Biochemist: The target is the cyanophage baseplate Pam3 plug gp18 domain-containing protein.

Target sequence: MKYQIVLPVTANGSVSFDLDEIAIDFSWRTLRNGSMICDITTNDGENESKIGGRACVNLSPLLWESPWKSGKGNLYFMDKTGNDDPRYSEFNDRFILVYDDAYVFEGQGYAGD

Starting minibinder: QYVRPFAYDDDDDWYVLYVDEEDLKEASEKPDSVAFIALIVDKNGNVVKEIIVTYKNDDYDNQ

Modelled complex:
Amino acid sequence: MKYQIVLPVTANGSVSFDLDEIAIDFSWRTLRNGSMICDITTNDGENESKIGGRACVNLSPLLWESPWKSGKGNLYFMDKTGNDDPRYSEFNDRFILVYDDAYVFEGQGYAGD
Amino acid sequence: QYVRPFAYDDDDDWYVLYVDEEDLKEASEKPDSVAFIALIVDKNGNVVKEIIVTYKNDDYDNQ
């Protein structure tokens, strides 16, 4: 199931929520050139994961491999109208944060080369 | 050609984590963490469940 996570339109902020028994803390910051980075903490009740300084790139799985026990699911930003990386000024209207609880990381978004 | 982002493809079910407009505005204006009840809404407008969402505005470090 895919969830759109509604964000406040701020250059820097965070959102926390529990979905599928997974606690997620997602924070974003906007750099001087307007690009965004994020920090993510997840806890599924058994495993806690902390990932910092991850670049917010369109459709790139922010957690890479899923950090929780099932090994499925991820977060990514999506440009609803084009192929640009997210900017906070157009949150929810153009750029949405997606939680996809069935996402399978098999190198499709992996830029190993 | 540009109807919707590809994450809105026809065969996927979507939920939206809906927050009332006034609550979202409050989250964007306050420096402290604020918690609201958010509605998980399906593509037909049906409320599936309610969850607690917490937002924090970090712009106040320089503003």

Structural biologist: All structures and outcomes here come from computation, with no affinity measured.

Biochemist: What does p.Ile51Leu + p.Tyr55Leu + p.Asp58Glu do to the binder?

Structural biologist: Computed binding goes down sharply, and no reliable complex emerges. In the starting binder's third strand, Ile51 rests on target Leu19, while Tyr55 covers target Val6, Pro8 and Val15 and hydrogen-bonds to the Val6 backbone. Loop residue Asp58 pairs backbones with target Asn12. Losing tyrosine's ring and hydroxyl may hurt, but that replacement isn't tested alone.

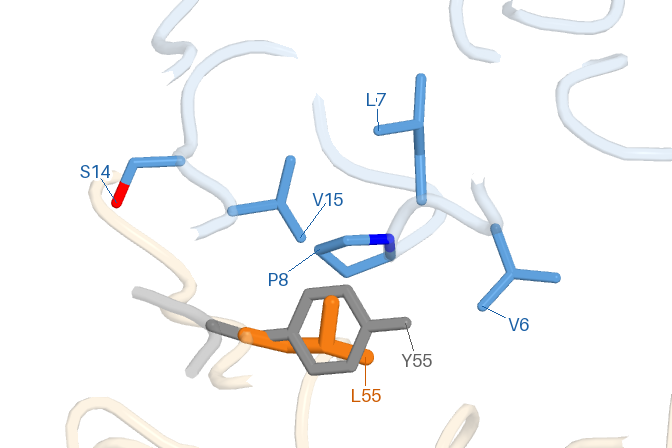
Binder p.Tyr55Leu near target Val6, Pro8 and Val15, with the old side chain gray, the new orange and target residues blue. Here and below, any dashes link polar atoms that lie close in one sampled model; only those that persist from model to model count as bonds in the text.

Biochemist: And p.Pro5Leu + p.Leu24Met + p.Asp58Arg?

Structural biologist: The set is predicted to be tolerated, without displacing the starting design as the reference. In the binder's helix, flexible Met24 keeps leucine's contacts with target Val6 and Pro8 and adds Leu7. Arg58 gains a hydrogen bond to target Ser14, while position 5 stays unengaged. The extra contacts bring no net benefit.

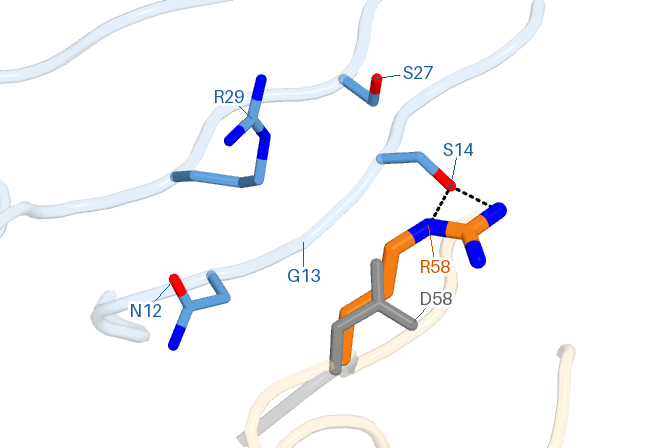
Binder p.Asp58Arg beside target Asn12, Gly13 and Ser14.

Biochemist: What about p.Asp61Ala alone?

Structural biologist: It scores level with the reference and isn't kept. Neither side chain holds a steady target contact from this loop, so the charge seems dispensable.

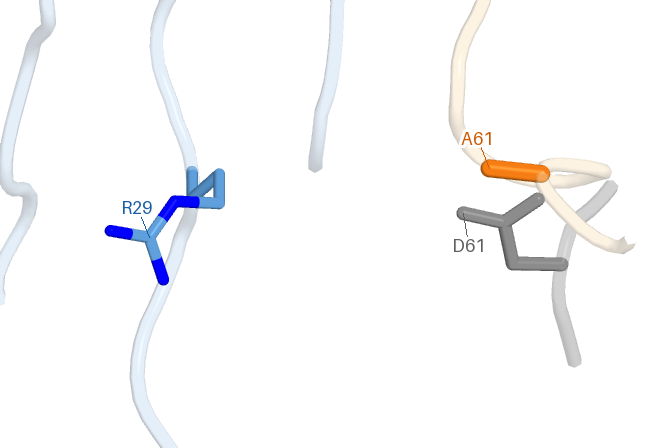
Binder p.Asp61Ala with target Arg29.

Biochemist: How does p.Val16Leu fare?

Structural biologist: Computed binding goes up, making this the reference. Both residues lie against target Gln4 from the binder's first strand. The longer leucine may fit that surface more snugly, though it gains no new partner.

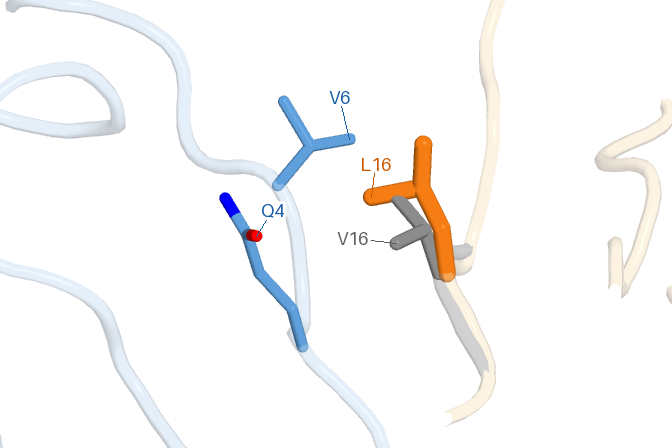
Binder p.Val16Leu near target Gln4 and Val6.

Biochemist: Next is p.Asp13Tyr + p.Asp58Thr + p.Asp59Lys.

Structural biologist: That is predicted to be severely damaging. Binder Asp59 sits against target Thr10 and Ala11 and hydrogen-bonds to Ala11 and Asn12, whereas lysine only grazes Asn12. Tyr13 loses contact with target Met1, and Thr58 retains the backbone pairing. I suspect the loss of aspartate's short hydrogen-bond acceptor at 59, although the replacements come together.

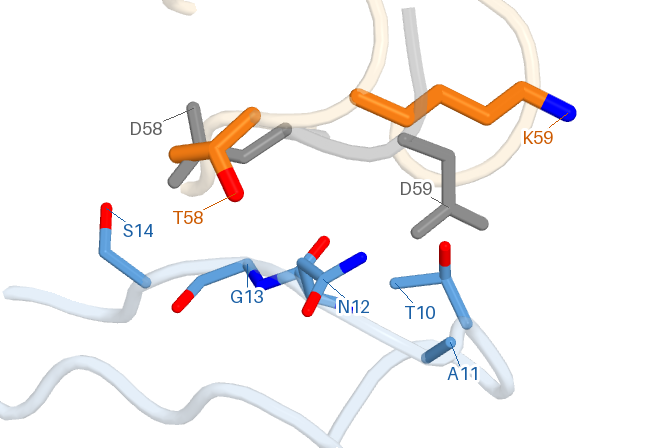
Binder p.Asp58Thr + p.Asp59Lys along target Thr10 through Ser14.

Biochemist: What happens with p.Ala27Val?

Structural biologist: Computed binding holds steady, so alanine stays. Either side chain meets target Pro8 from the binder's helix, suggesting room for modest extra bulk but no reward for it.

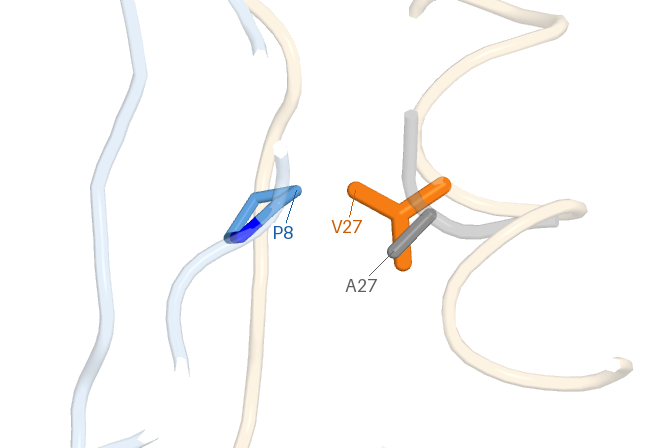
Binder p.Ala27Val beside target Pro8.

Biochemist: And p.Arg4Lys + p.Phe6Ser?

Structural biologist: This pair scores above the reference and takes its place. Binder Phe6 has no steady contact in the outgoing reference, but serine hydrogen-bonds to the backbone of target Asp79 and Lys80 and nestles against Thr81 and Gly82. A small polar residue plausibly lets the two loops approach. Position 4 stays unengaged, while binder Tyr8 gains target Met78 and binder Asp12 forms a salt bridge with target Lys2.

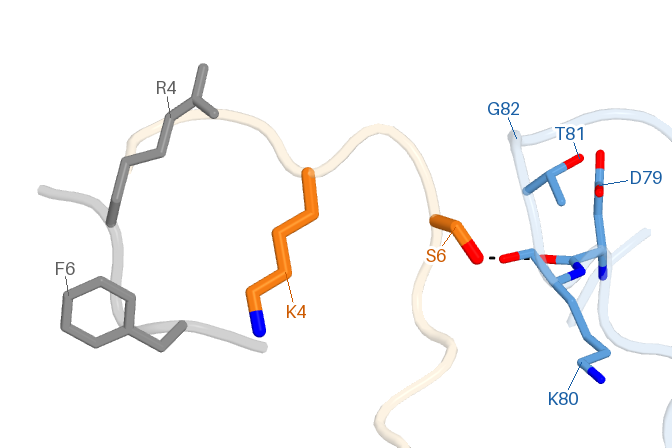
Binder p.Arg4Lys + p.Phe6Ser with target Asp79 through Gly82, the old binder laid onto the new pose.

Biochemist: What comes of p.Ala7Ile + p.Tyr15Trp?

Structural biologist: Computed binding goes down, and both are dropped. Binder position 7 trades target Leu59 for Met78. In the first strand, Trp15 preserves tyrosine's packing with target Met1 and Tyr3 and its backbone bonds to Lys2 and Gln4. Either larger side chain could fit less well.

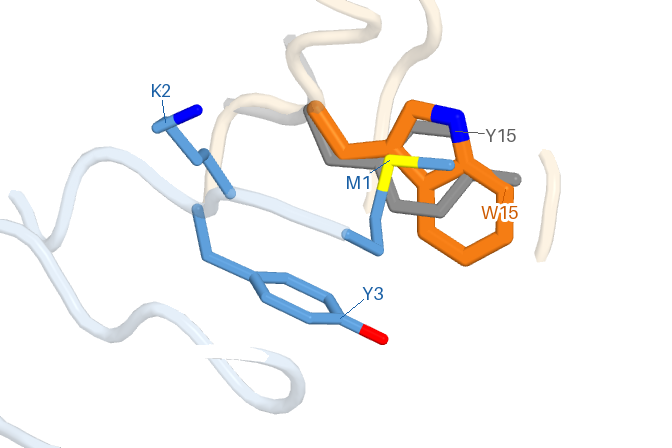
Binder p.Tyr15Trp near target Met1, Lys2 and Tyr3.

Biochemist: How about p.Pro5Ile + p.Ile52Thr + p.Lys56Asp?

Structural biologist: It scores far below the reference, with no dependable binding arrangement. Beforehand, binder Pro5 only brushes target Gly82 and Asn83, Ile52 skims Ser16 and Phe17, and Lys56 pairs backbones with Ser14. Aspartate forms strands poorly and might disturb that pairing, but the contacts don't identify a cause.

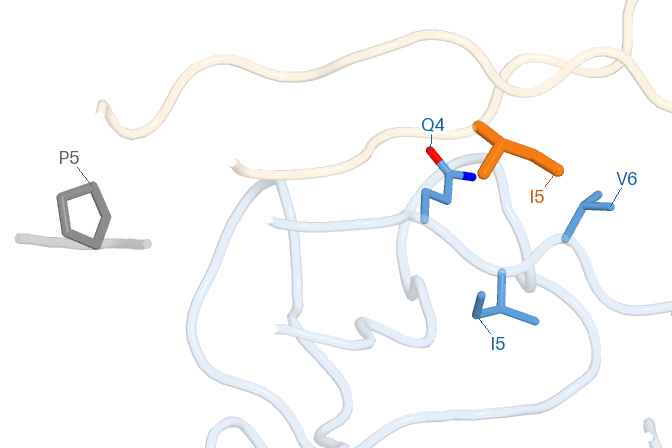
Binder p.Pro5Ile with target Gln4, Ile5 and Val6, the variant laid onto the earlier design's pose.

Biochemist: What does p.Glu21Pro + p.Val34Leu + p.Asp58Lys give?

Structural biologist: The combination is predicted to be advantageous and becomes the reference. Binder Lys58 keeps the contacts with target Asn12 and Gly13, and its long side chain adds a hydrogen bond to target Ser27. That may help, though the earlier arginine's extra bond came with no gain. Positions 21 and 34 have no steady target contacts but could influence the binder's fold.

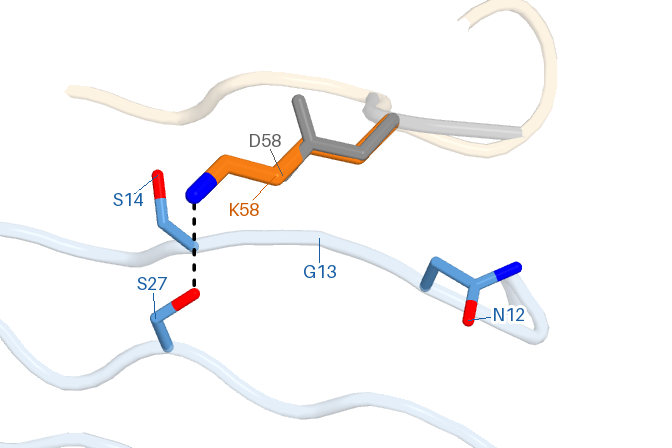
Binder p.Asp58Lys with target Asn12, Gly13, Ser14 and Ser27.

Biochemist: And p.Ala7Pro + p.Ser28Leu + p.Val41Ala?

Structural biologist: Here computed binding goes down. Binder position 7 loses target Leu59, although Leu28 in the helix settles against target Pro8 and Val9, which serine scarcely reaches. Position 41 has no steady target contact either way, but shrinking it might weaken the binder's second strand.

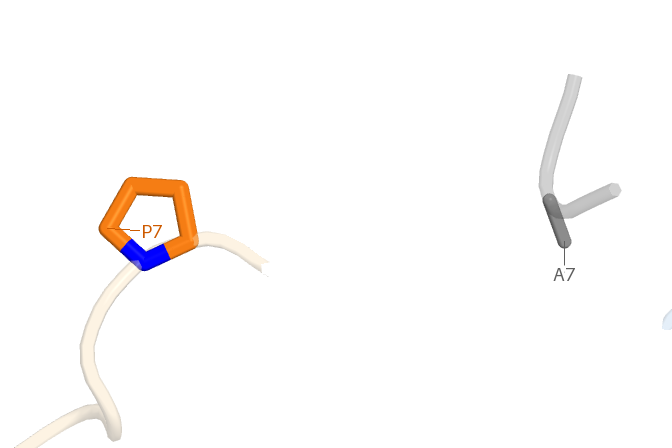
Binder p.Ala7Pro, the old binder laid onto the new pose, with no target residue close enough to draw.

Biochemist: What follows from p.Leu24Asp + p.Lys58Ile?

Structural biologist: A large drop in computed binding, with no trustworthy complex. Binder Leu24 covers target Val6 and Pro8, a nonpolar patch that accepts methionine but probably disfavors a charge. Isoleucine at 58 also cannot make lysine's bond to target Ser27, so both may contribute.

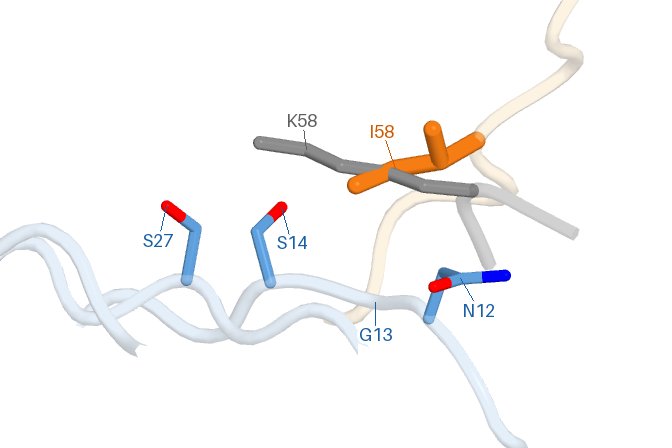
Binder p.Lys58Ile with target Asn12, Gly13, Ser14 and Ser27.

Biochemist: How does p.Ala7Pro + p.Asp10Lys + p.Lys56His compare?

Structural biologist: It scores above the reference, and all three carry forward. This time binder Pro7 retains target Leu59, so proline's effect apparently depends on context. His56 keeps the backbone bond to target Ser14, and position 10 remains unengaged. Elsewhere, binder Ser6, Tyr8 and Ile40 gain packing with target Lys80, Ile96 and Leu19, respectively, suggesting a closer overall fit.

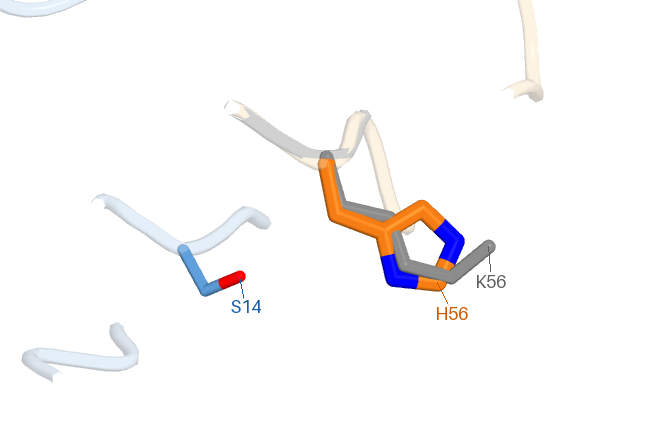
Binder p.Lys56His beside target Ser14.

Biochemist: And p.Tyr15Ile + p.Ile51Val + p.Ile52Leu?

Structural biologist: Those are predicted to be damaging. Binder Ile15 keeps tyrosine's partners, but its neighbors Asp13 and Trp14 lose target Met1 and Tyr3, respectively. The shorter Val51 hardly reaches target Leu19, and position 52 remains marginal. Smaller side chains at 15 and 51 may loosen the packing.

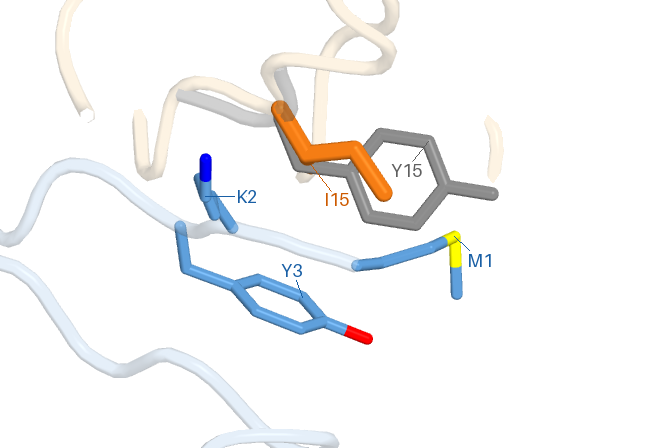
Binder p.Tyr15Ile near target Met1, Lys2 and Tyr3.

Biochemist: What about p.Pro7Trp + p.Ala27Tyr?

Structural biologist: Computed binding goes down steeply. Binder Trp7 loses target Leu59, and adjacent Ser6 loses its bond to target Asp79 and its packing with Lys80 and Thr81. The bulky ring may dislodge this loop. Binder Tyr27 gains packing with target Pro8 and Thr10, but could also contribute to the decline.

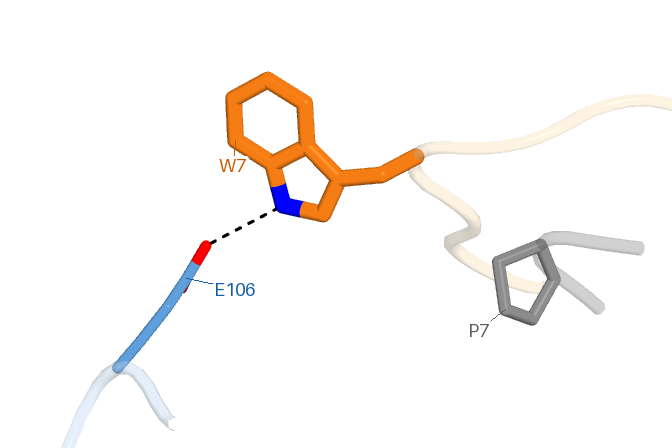
Binder p.Pro7Trp with target Glu106, the old binder laid onto the new pose.

Biochemist: And p.Asp20Lys + p.Lys30Ser?

Structural biologist: The pair is predicted to be tolerated but isn't adopted. Neither binder loop position engages the target steadily, before or after. Some packing slips elsewhere, including binder Tyr8 against target Ile96, with no apparent cost.

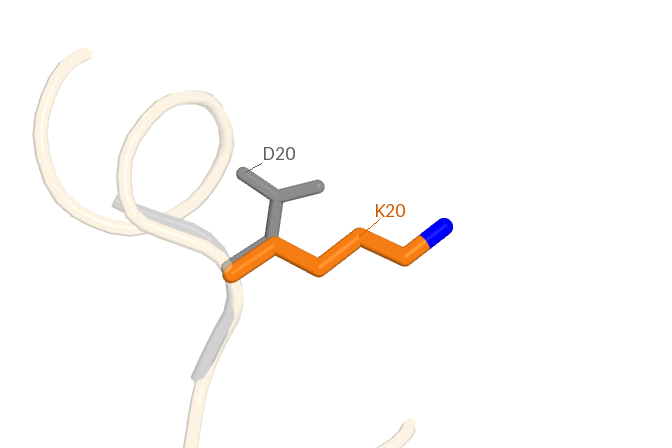
Binder p.Asp20Lys, with no target residue close enough to draw.

Biochemist: Which design comes out best?

Structural biologist: The one carrying p.Arg4Lys + p.Phe6Ser + p.Ala7Pro + p.Asp10Lys + p.Val16Leu + p.Glu21Pro + p.Val34Leu + p.Lys56His + p.Asp58Lys. It scores far above the start, with a confidently predicted interface.

Final sequence: QYVKPSPYDKDDDWYLLYVDPEDLKEASEKPDSLAFIALIVDKNGNVVKEIIVTYHNKDYDNQ

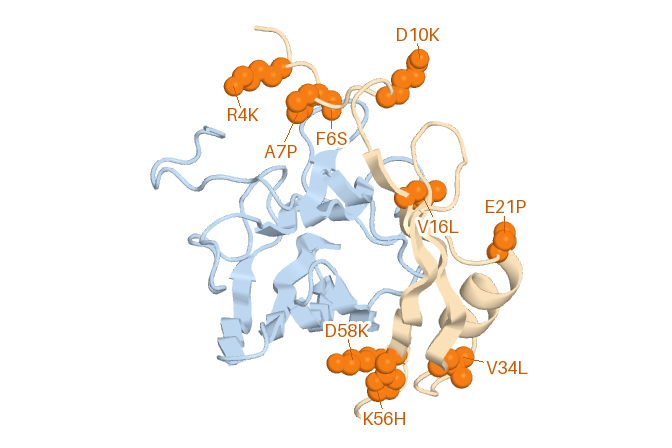
The final complex, with the target pale blue, the binder pale orange and side chains differing from the start as orange spheres.

Biochemist: So what does this target want from a binder?

Structural biologist: The predictions favor backbone pairing on two fronts: binder Tyr15 and Leu17 with target Lys2 and Gln4, and binder Thr54, His56 and Lys58 with target Ser16, Ser14 and Asn12. Around these, they favor aromatic and nonpolar packing: binder Tyr8 and Trp14 on target Met78 and Ile96, Tyr15 on Met1 and Tyr3, Leu24 and Tyr55 on Pro8, and Ile40 and Ile51 on Leu19. Leucine at binder 16, against target Gln4, is the only improvement shown in isolation.

In the binder's loops, they favor small polar Ser6 against the target backbone, a compact residue at 7 beside target Leu59, Asp12 opposite target Lys2, lysine at 58 reaching target Ser27, and Asp59 bonding to target Ala11 and Asn12. They argue against bulk at binder 7, charge at 24, shrinking 51 or 55, and swapping Tyr15 or Asp59, though each of those warnings rests on combined replacements.